Nanobody design against a Mycobacteriales toxin

The surface this nanobody covers on its target, a toxin from Mycobacteriales, is mostly helical, with a short strand along one side. It mixes aliphatic side chains with both acidic and basic ones. Every structure and outcome here is computed, so binding is predicted from a modelled interface and has not been measured.

Target sequence: MTVSRYTVNITSTARKELAKIVRANAQLGKQLGSAIDALADNPRPHGCKKLQSVEGYRIRVREYRVLYTVSDAAITVQVFRVSKRGAAY

Starting nanobody: EVQLVESGGGLVQPGGSLRLSCAASGFTFNYLLMSWVRQAPGKGLEWVATIISVVDYADYVDSVKGRFTISRDNAKKSLYLQMNSLRAEDTAVYYCAKGTLTRSGLTIAYRGQGTLVTVSS

In silico complex, binder last:
Amino acid sequence: MTVSRYTVNITSTARKELAKIVRANAQLGKQLGSAIDALADNPRPHGCKKLQSVEGYRIRVREYRVLYTVSDAAITVQVFRVSKRGAAY
Amino acid sequence: EVQLVESGGGLVQPGGSLRLSCAASGFTFNYLLMSWVRQAPGKGLEWVATIISVVDYADYVDSVKGRFTISRDNAKKSLYLQMNSLRAEDTAVYYCAKGTLTRSGLTIAYRGQGTLVTVSS
Repeated sequence: MTVSRYTVNITSTARKELAKIVRANAQLGKQLGSAIDALADNPRPHGCKKLQSVEGYRIRVREYRVLYTVSDAAITVQVFRVSKRGAAY
Repeated sequence: EVQLVESGGGLVQPGGSLRLSCAASGFTFNYLLMSWVRQAPGKGLEWVATIISVVDYADYVDSVKGRFTISRDNAKKSLYLQMNSLRAEDTAVYYCAKGTLTRSGLTIAYRGQGTLVTVSS
């Protein structure tokens, strides 16, 4: 097993978005949190897609997308949005 | 690699209290989801509580609501479970874990041996 795990950071915007989701639907919030935590072990999981208009990737959880960047050099993931389908990015 | 070490278990009478601690070692104590799970003698693993660190939210199995409180201290890289009004059915080995039991079964990182809580008259 690789000893390198990515550090997952979450921007203030994404934190606020996640908080609103958790308050409205705790089960969905747990699903989103689990998907975000899993990026530490695999930042490009099955089903991720590269974003076209901005740098980064997205994964989908139900009707939501988690948008993030990956730096392999710094071994970091930064989640910058958690939003419903149809958001710009 | 992160290691999780549970402590604070022991023998306590019904109605008593215990506080469990879970110390994390390593540099990556930044998971959004941390949980306590327990295993009673002869039974499977039961989810007890989850804390979602970035949003100040905790959720509990119904049987412990109002009696148990999960908390987290990121500076100390520690997770806690305050257990009040303990009952015989709370007797179990308690484990802290990364993640949760939510998706489709056991999606947890189990570290160490756990800590035994025995509630007995």

Residues are numbered sequentially along each chain, without an antibody numbering scheme. At the start, CDR1 lies over target Ile10 and Asp37, CDR2 follows the helical stretch from target Arg15 to Lys30, and CDR3 reaches target Asp41. Every replacement is in the binder, and each mutant is made from and compared with the current lead, initially this starting design.

Leu32 to His in CDR1, with Thr102 to Gln and Arg103 to Glu in CDR3, makes predicted affinity fall sharply. Leu32 rests against target Ile10, Gly33, Ile36 and Asp37, while the other two only graze the toxin. The mutant has no reliable pose, so the cause is uncertain, though a polar ring may suit those aliphatic neighbours poorly.

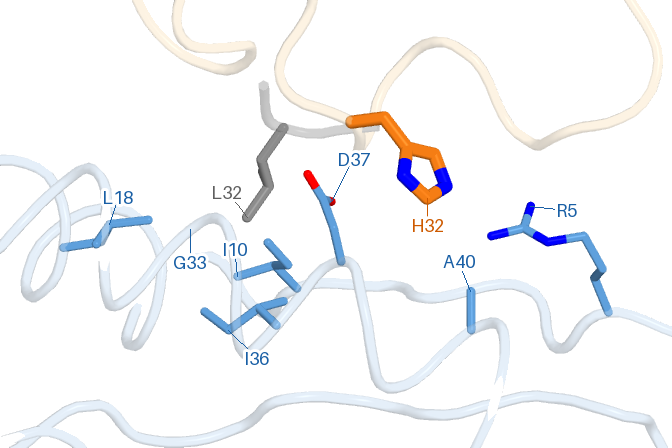
Leu32 to His is overlaid on the earlier pose near target Ile10, Ile36 and Asp37, with the old side chain gray, the new one orange and target residues blue. Dashes in these pictures mark polar contacts in a single prediction; a bond that most other predictions lack is treated as absent in the text.

With Ile52 to Tyr, Val54 to Glu and Val55 to His, all in CDR2, predicted affinity falls steeply. The original side chains cover target Arg15, Leu18, Ala19 and Val22. Polar groups plausibly fit this largely hydrophobic patch badly, but the mutant cannot be placed with confidence and no single replacement can be blamed.

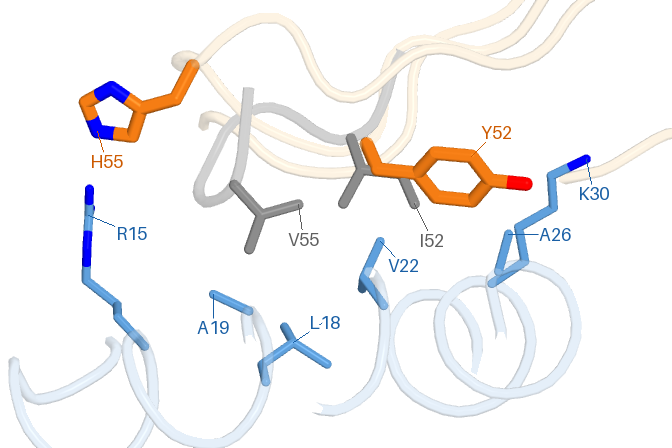
Val55 to His and Ile52 to Tyr are overlaid on the earlier pose near target Leu18, Ala19, Val22 and Lys30.

Combining Tyr57 to Phe in CDR2 with Thr100 to Tyr and Thr102 to Ser in CDR3 raises predicted affinity, and this mutant becomes the current lead. Phe57 keeps the ring's contacts with target Val22 and Ala26, and Ser102 remains peripheral. Where Thr100 only brushes target Ser34, Tyr100 lies against target Lys30, Gln31 and Ser34. That broader coverage may explain the gain, although it is not tested alone.

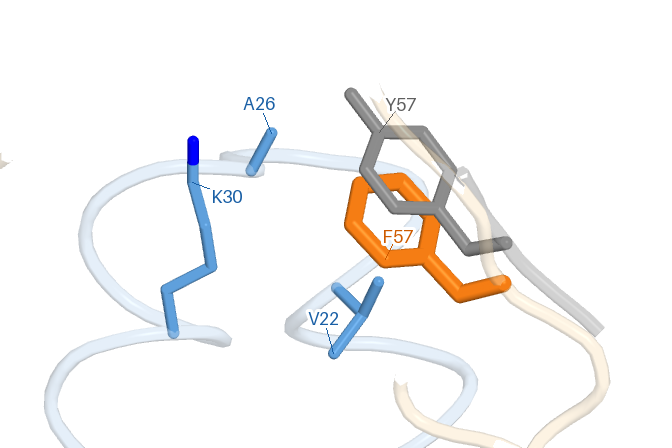
Tyr57 to Phe is shown beside target Val22, Ala26 and Lys30.

Val54 to Ile in CDR2 leaves predicted affinity about level. Either side chain leans on target Arg15, and the extra carbon finds no new partner. The current lead keeps valine.

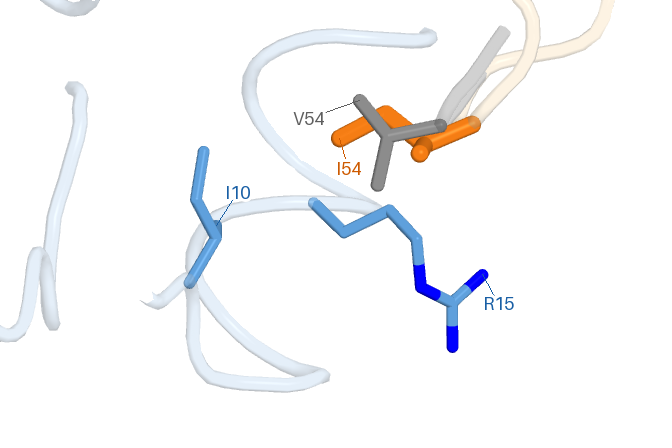
Val54 to Ile is shown with target Ile10 and Arg15.

For Phe57 to Gln in CDR2, predicted affinity falls a long way. Glutamine still reaches target Val22 but loses Ala26, and binder Val55 slips off target Leu18. A flexible amide is probably a poor substitute for a broad nonpolar ring here, even though other binder residues pick up contacts.

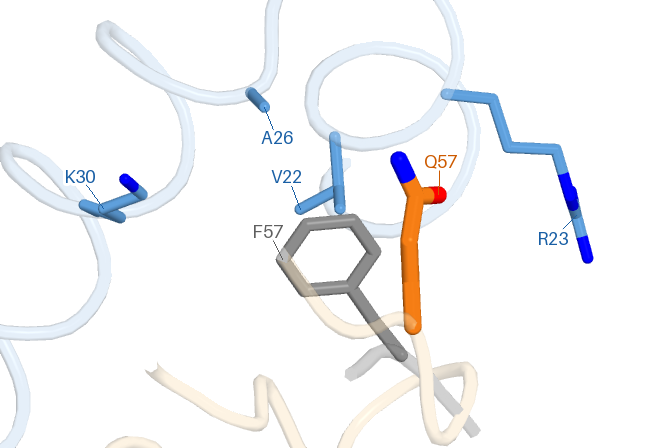
Phe57 to Gln appears among target Val22, Arg23, Ala26 and Lys30.

Phe27 to Leu and Leu32 to Arg in CDR1, together with Leu101 to Lys in CDR3, lower predicted affinity. Arg32 forms a salt bridge with target Asp37 and a hydrogen bond to the backbone of target Val8, and Leu27 reaches target Arg5. However, position 32 loses target Ile36, and position 101 loses its backbone hydrogen bond to target Gln27. The new polar contacts may not repay those losses and the cost of stripping water from charged groups.

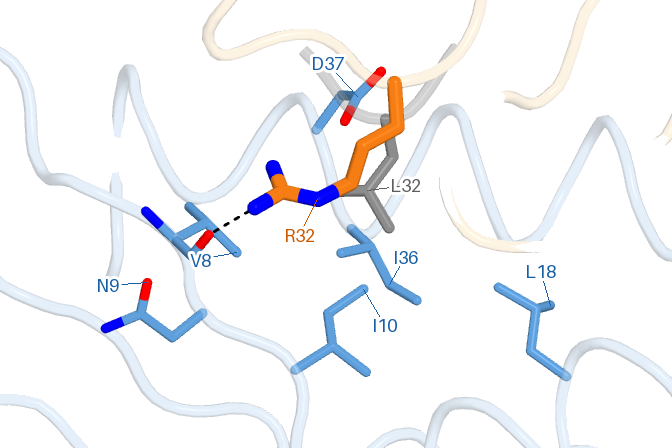
Leu32 to Arg is drawn with target Val8, Ile10, Ile36 and Asp37.

Ser102 to Pro in CDR3 makes little difference to predicted affinity and is not kept. Serine only skims target Gln27 and proline has no lasting contact, which suggests that this side chain contributes little.

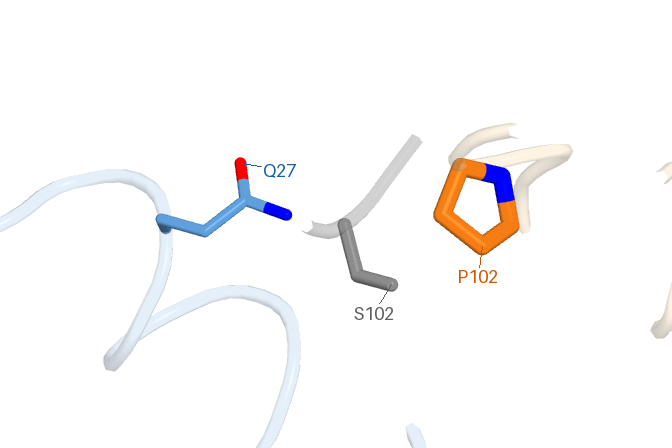
Ser102 to Pro is shown near target Gln27.

With Leu101 to Ile in CDR3, predicted affinity rises, and the replacement joins the current lead. Leu101 offers a backbone hydrogen bond to target Gln27, whereas Ile101 bonds to target Ser34 and nestles against target Lys30, Gln31 and Ser34. Binder Tyr100 leaves target Ser34 and hydrogen-bonds to target Asp41, while binder Arg103 meets target Arg62. Branching closer to the backbone seems to reseat the loop along the helix.

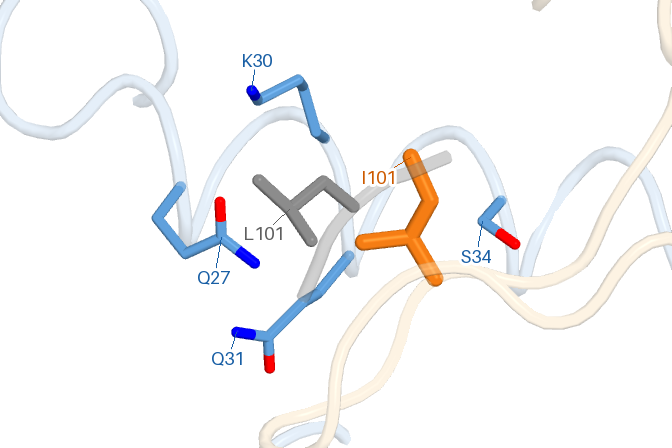
Leu101 to Ile is shown near target Gln27, Lys30, Gln31 and Ser34, with the old binder overlaid on the new pose.

Phe57 to Leu in CDR2 brings a fall in predicted affinity. In the current lead the ring spans target Val22, Ala26 and Lys30, but leucine reaches only Val22. Binder Val55 also loses target Arg15 and Leu18. Taken with the glutamine result, this suggests that the position needs a ring's breadth, and that hydrophobicity alone is not enough.

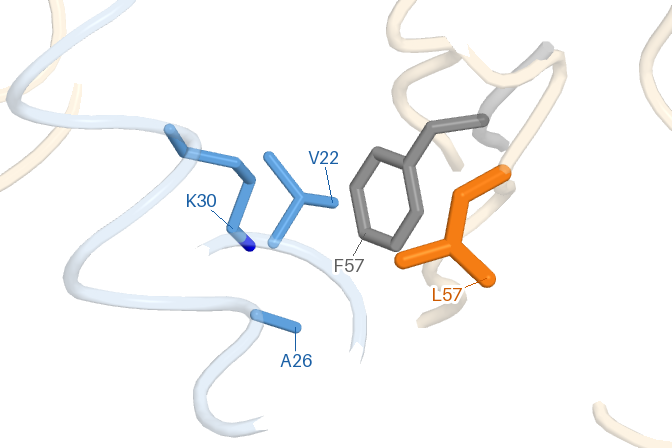
Phe57 to Leu appears beside target Val22, Ala26 and Lys30.

After Arg103 to Thr in CDR3, predicted affinity falls. Arginine lies against target Arg62 despite their shared charge, while threonine merely grazes target Gln31. Binder Ile101 also loses its packing against target Gln31 and Ser34, so the long side chain may help hold the loop in place.

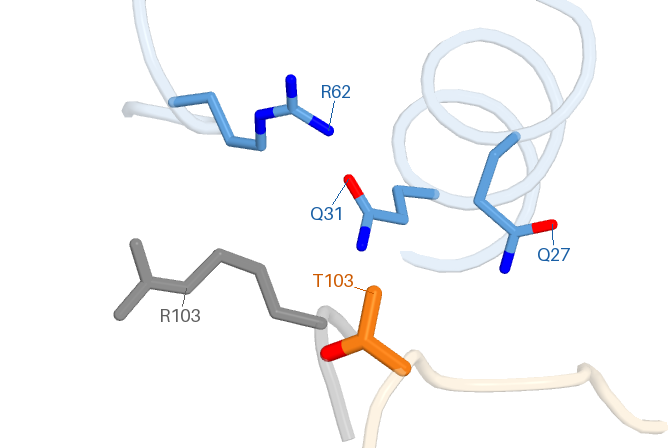
Arg103 to Thr is drawn with target Gln27, Gln31 and Arg62.

Leu32 to Tyr in CDR1 sends predicted affinity far below that of the current lead. Leucine contacts target Ile10, Ile36 and Asp37, and its backbone hydrogen-bonds to that aspartate. No dependable pose emerges for the mutant, so its contacts cannot explain why tyrosine fares badly in this sequence.

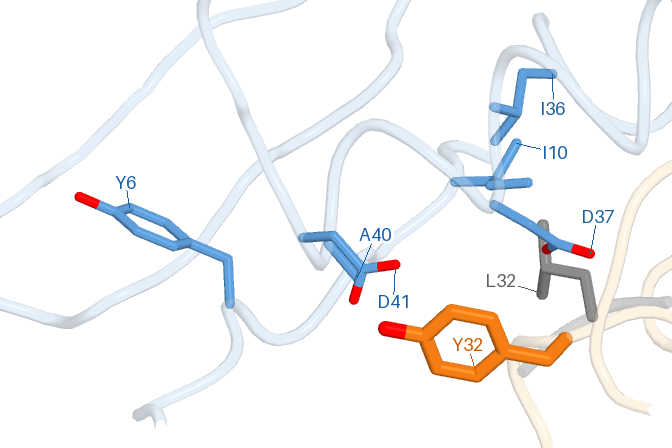
Leu32 to Tyr is shown among target Tyr6, Ile10, Ile36 and Asp37.

A mutant carrying Asn30 to Arg and Tyr31 to Trp in CDR1, plus Arg103 to Trp in CDR3, shows a large fall in predicted affinity. Tyr31 rests on target Asp37 and hydrogen-bonds to target Asp41, whereas Trp31, lacking the hydroxyl, hardly reaches the surface. Position 103 trades target Arg62 for Gln31, and position 30 is marginal either way. Losing the tyrosine's contacts is probably part of the cost.

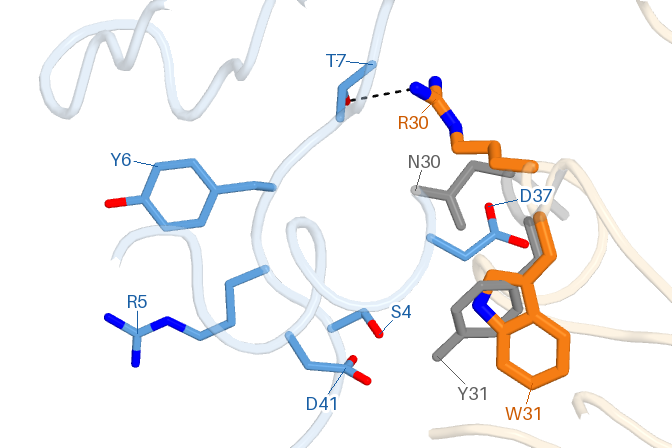
Asn30 to Arg and Tyr31 to Trp appear near target Arg5, Thr7, Asp37 and Asp41.

With Ile52 to Phe in CDR2, and Ile101 to Gly and Ile108 to Leu in CDR3, predicted affinity holds roughly steady, and the current lead stands. Phe52 adds target Val22 and Gly29 to the existing contact with target Lys30. Gly101 gives up side-chain packing but makes a backbone hydrogen bond to that lysine, and position 108 stays off the interface. A gain in one loop may be cancelling a loss in the other.

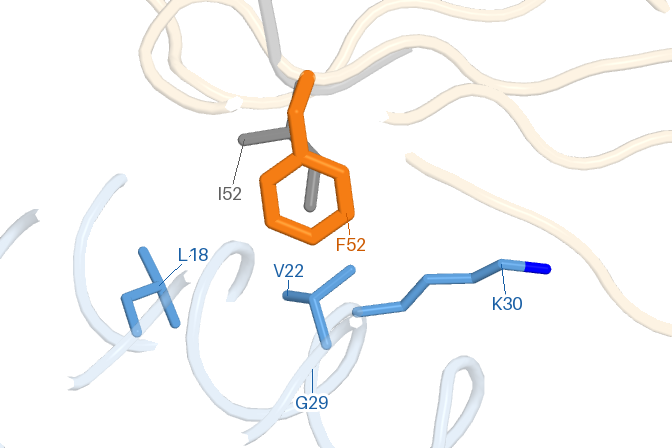
Ile52 to Phe is shown with target Leu18, Val22, Gly29 and Lys30.

Gly99 to Leu in CDR3 raises predicted affinity and is carried forward. The contacts do not explain this: both residues only brush target Ser34, while binder Leu32 and Ile101 lose packing against target Ile10 and Ser34, respectively. One possibility is that replacing glycine makes the loop less flexible.

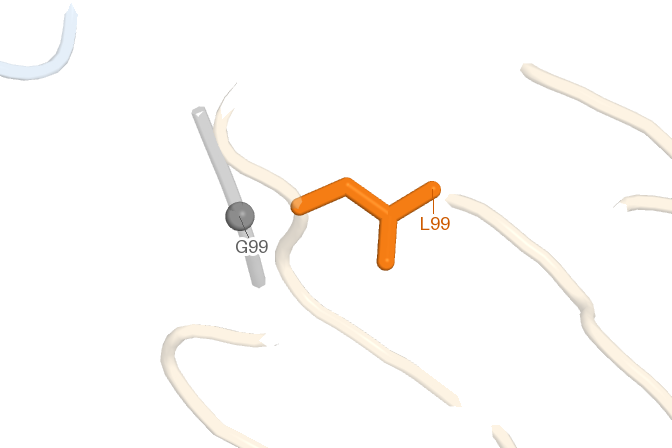
Gly99 to Leu is shown with no target residue close enough to draw.

Lys98 to Tyr, Ile101 to Leu and Tyr110 to Arg, all in CDR3, together make predicted affinity fall. Position 98 exchanges a salt bridge with target Asp37 for hydrogen bonds to the backbone of target Asp37 and Ala38. Arg110, replacing a peripheral tyrosine, pairs with target Asp41 but sits close to the positive target Arg5. Leu101 preserves the isoleucine's contacts, so the rearranged charges are the likelier cause.

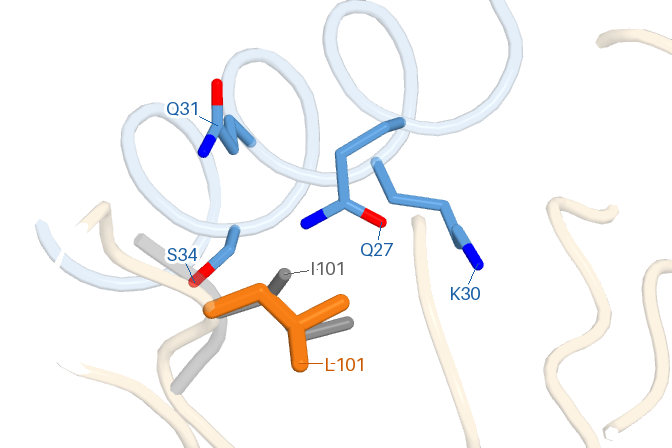
Ile101 to Leu is drawn beside target Gln27, Lys30, Gln31 and Ser34.

For Phe27 to Gln, Ile52 to His and Tyr100 to Thr, one in each CDR, predicted affinity falls markedly. Tyr100 touches target Ala38 and hydrogen-bonds to target Asp41, and the short threonine holds neither. Position 52 moves from target Lys30 to Val22, Gln27 scarcely reaches target Arg5, and binder Val55 loses much of its hold on the helix. The lost reach at position 100 may matter, but it is not isolated.

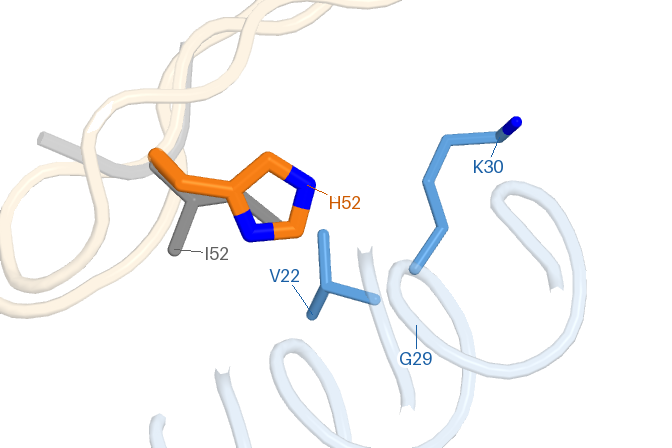
Ile52 to His appears with target Val22, Gly29 and Lys30.

When Leu32 to Tyr in CDR1 comes with Val54 to Ile in CDR2 and Leu106 to Ile in CDR3, predicted affinity rises, and all three enter the current lead. Position 32 leaves target Ile36 for the strand, lying against target Val8 and Ile10 and hydrogen-bonding to the valine's backbone, while its own backbone still bonds to target Asp37. Ile54 now touches target Ile10 as well as Arg15, and position 106 makes no steady contact. Tried singly on earlier leads, Tyr32 is very costly and Ile54 neutral. They may cooperate around target Ile10, although binder Leu99 and Ile106 are also new since those tests.

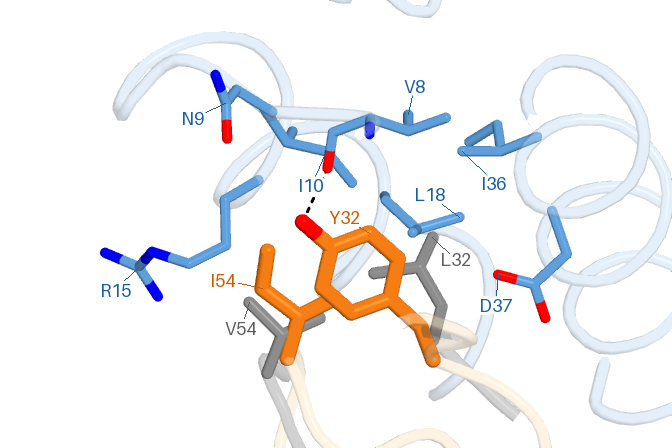
Leu32 to Tyr and Val54 to Ile are shown with target Val8, Ile10, Arg15 and Asp37.

Thr50 to Asp in CDR2, with Tyr100 to Lys and Tyr110 to Glu in CDR3, produces a steep fall in predicted affinity. In the current lead, Thr50 touches target Lys30, Tyr100 hydrogen-bonds to target Asp41, and Tyr110 to target Arg5. Each new charge looks complementary to its neighbour, yet no trustworthy pose results. Matching charges apparently cannot stand in for the shapes removed.

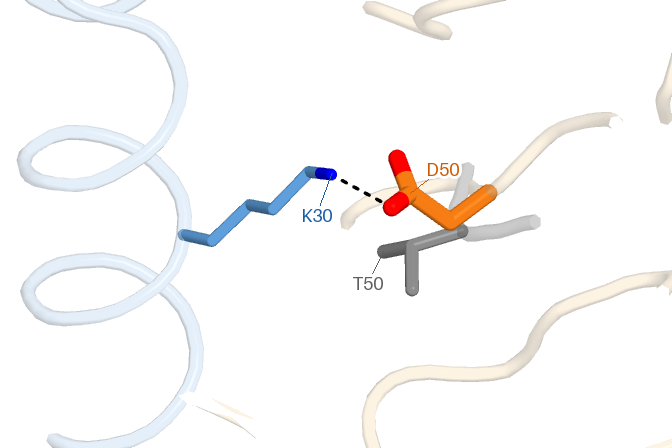
Thr50 to Asp is drawn next to target Lys30.

With Tyr31 to His and Tyr32 to Asn in CDR1, and Tyr110 to Arg in CDR3, predicted affinity falls. His31 and Asn32 only skim target Asp37, giving up the hydrogen bonds to target Asp41 and Val8 along with the packing on the strand. Position 110 loses its bond to target Arg5. The smaller CDR1 side chains probably lack the reach of the tyrosines.

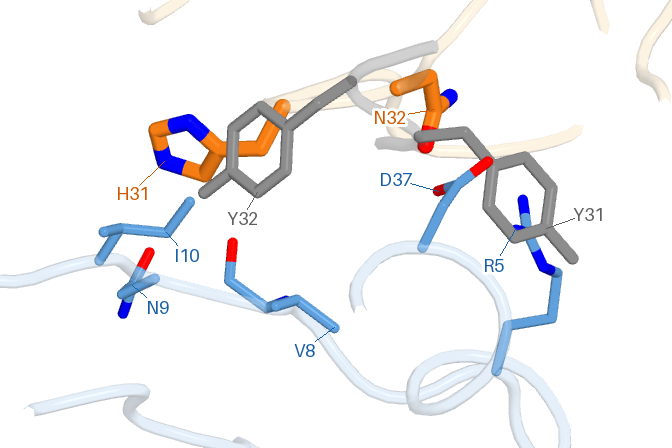
Tyr31 to His and Tyr32 to Asn appear near target Val8, Ile10 and Asp37, with the old binder overlaid on the new pose.

The best design overall carries Leu32 to Tyr, Val54 to Ile, Tyr57 to Phe, Gly99 to Leu, Thr100 to Tyr, Leu101 to Ile, Thr102 to Ser and Leu106 to Ile. Its predicted affinity is far above that of the starting nanobody, and its interface is modelled with confidence.

Final nanobody: EVQLVESGGGLVQPGGSLRLSCAASGFTFNYYLMSWVRQAPGKGLEWVATIISIVDFADYVDSVKGRFTISRDNAKKSLYLQMNSLRAEDTAVYYCAKLYISRSGITIAYRGQGTLVTVSS

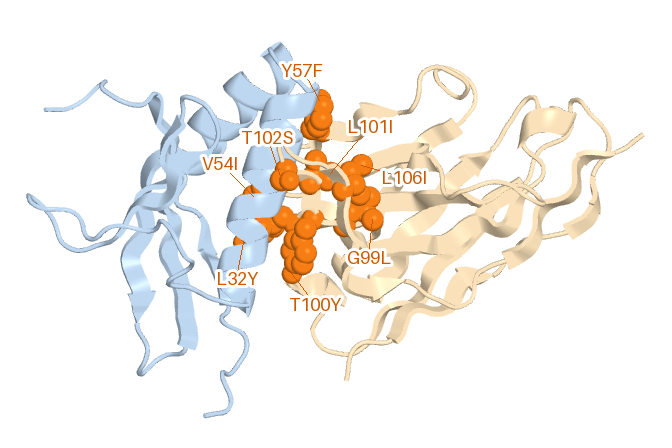
The whole final complex shows the target in pale blue and the binder in pale orange, with side chains that differ from the start as orange spheres.

Against this target, the predictions favor a binder that surrounds the toxin's Asp37 and Asp41 with polar partners. Here those are binder Tyr31 and Tyr100, the positive Lys98, and the backbone at positions 32 and 33. On the hydrophobic patch from target Leu18 to Ala26, they favor an aromatic ring at binder position 57, the clearest single-site preference, with nonpolar side chains at nearby positions 52, 54 and 55. Along target Lys30 to Ser34, the favored arrangement has aliphatic binder residues at 33 and 101 and the acidic Asp59 paired with the lysine, in a design whose CDR3 also carries Leu99 and Arg103. Binder Tyr32 extends the interface onto the target strand, but it is favored only in the company of Ile54, Leu99 and Ile106, so that set is best kept together.

The predictions argue against removing the ring at binder position 57, shortening Arg103, filling CDR2 with polar side chains, or trading interface tyrosines for small or charged residues, though the last two warnings rest on combined replacements. They also give no support to adding a charge simply because an opposite one lies nearby on the toxin.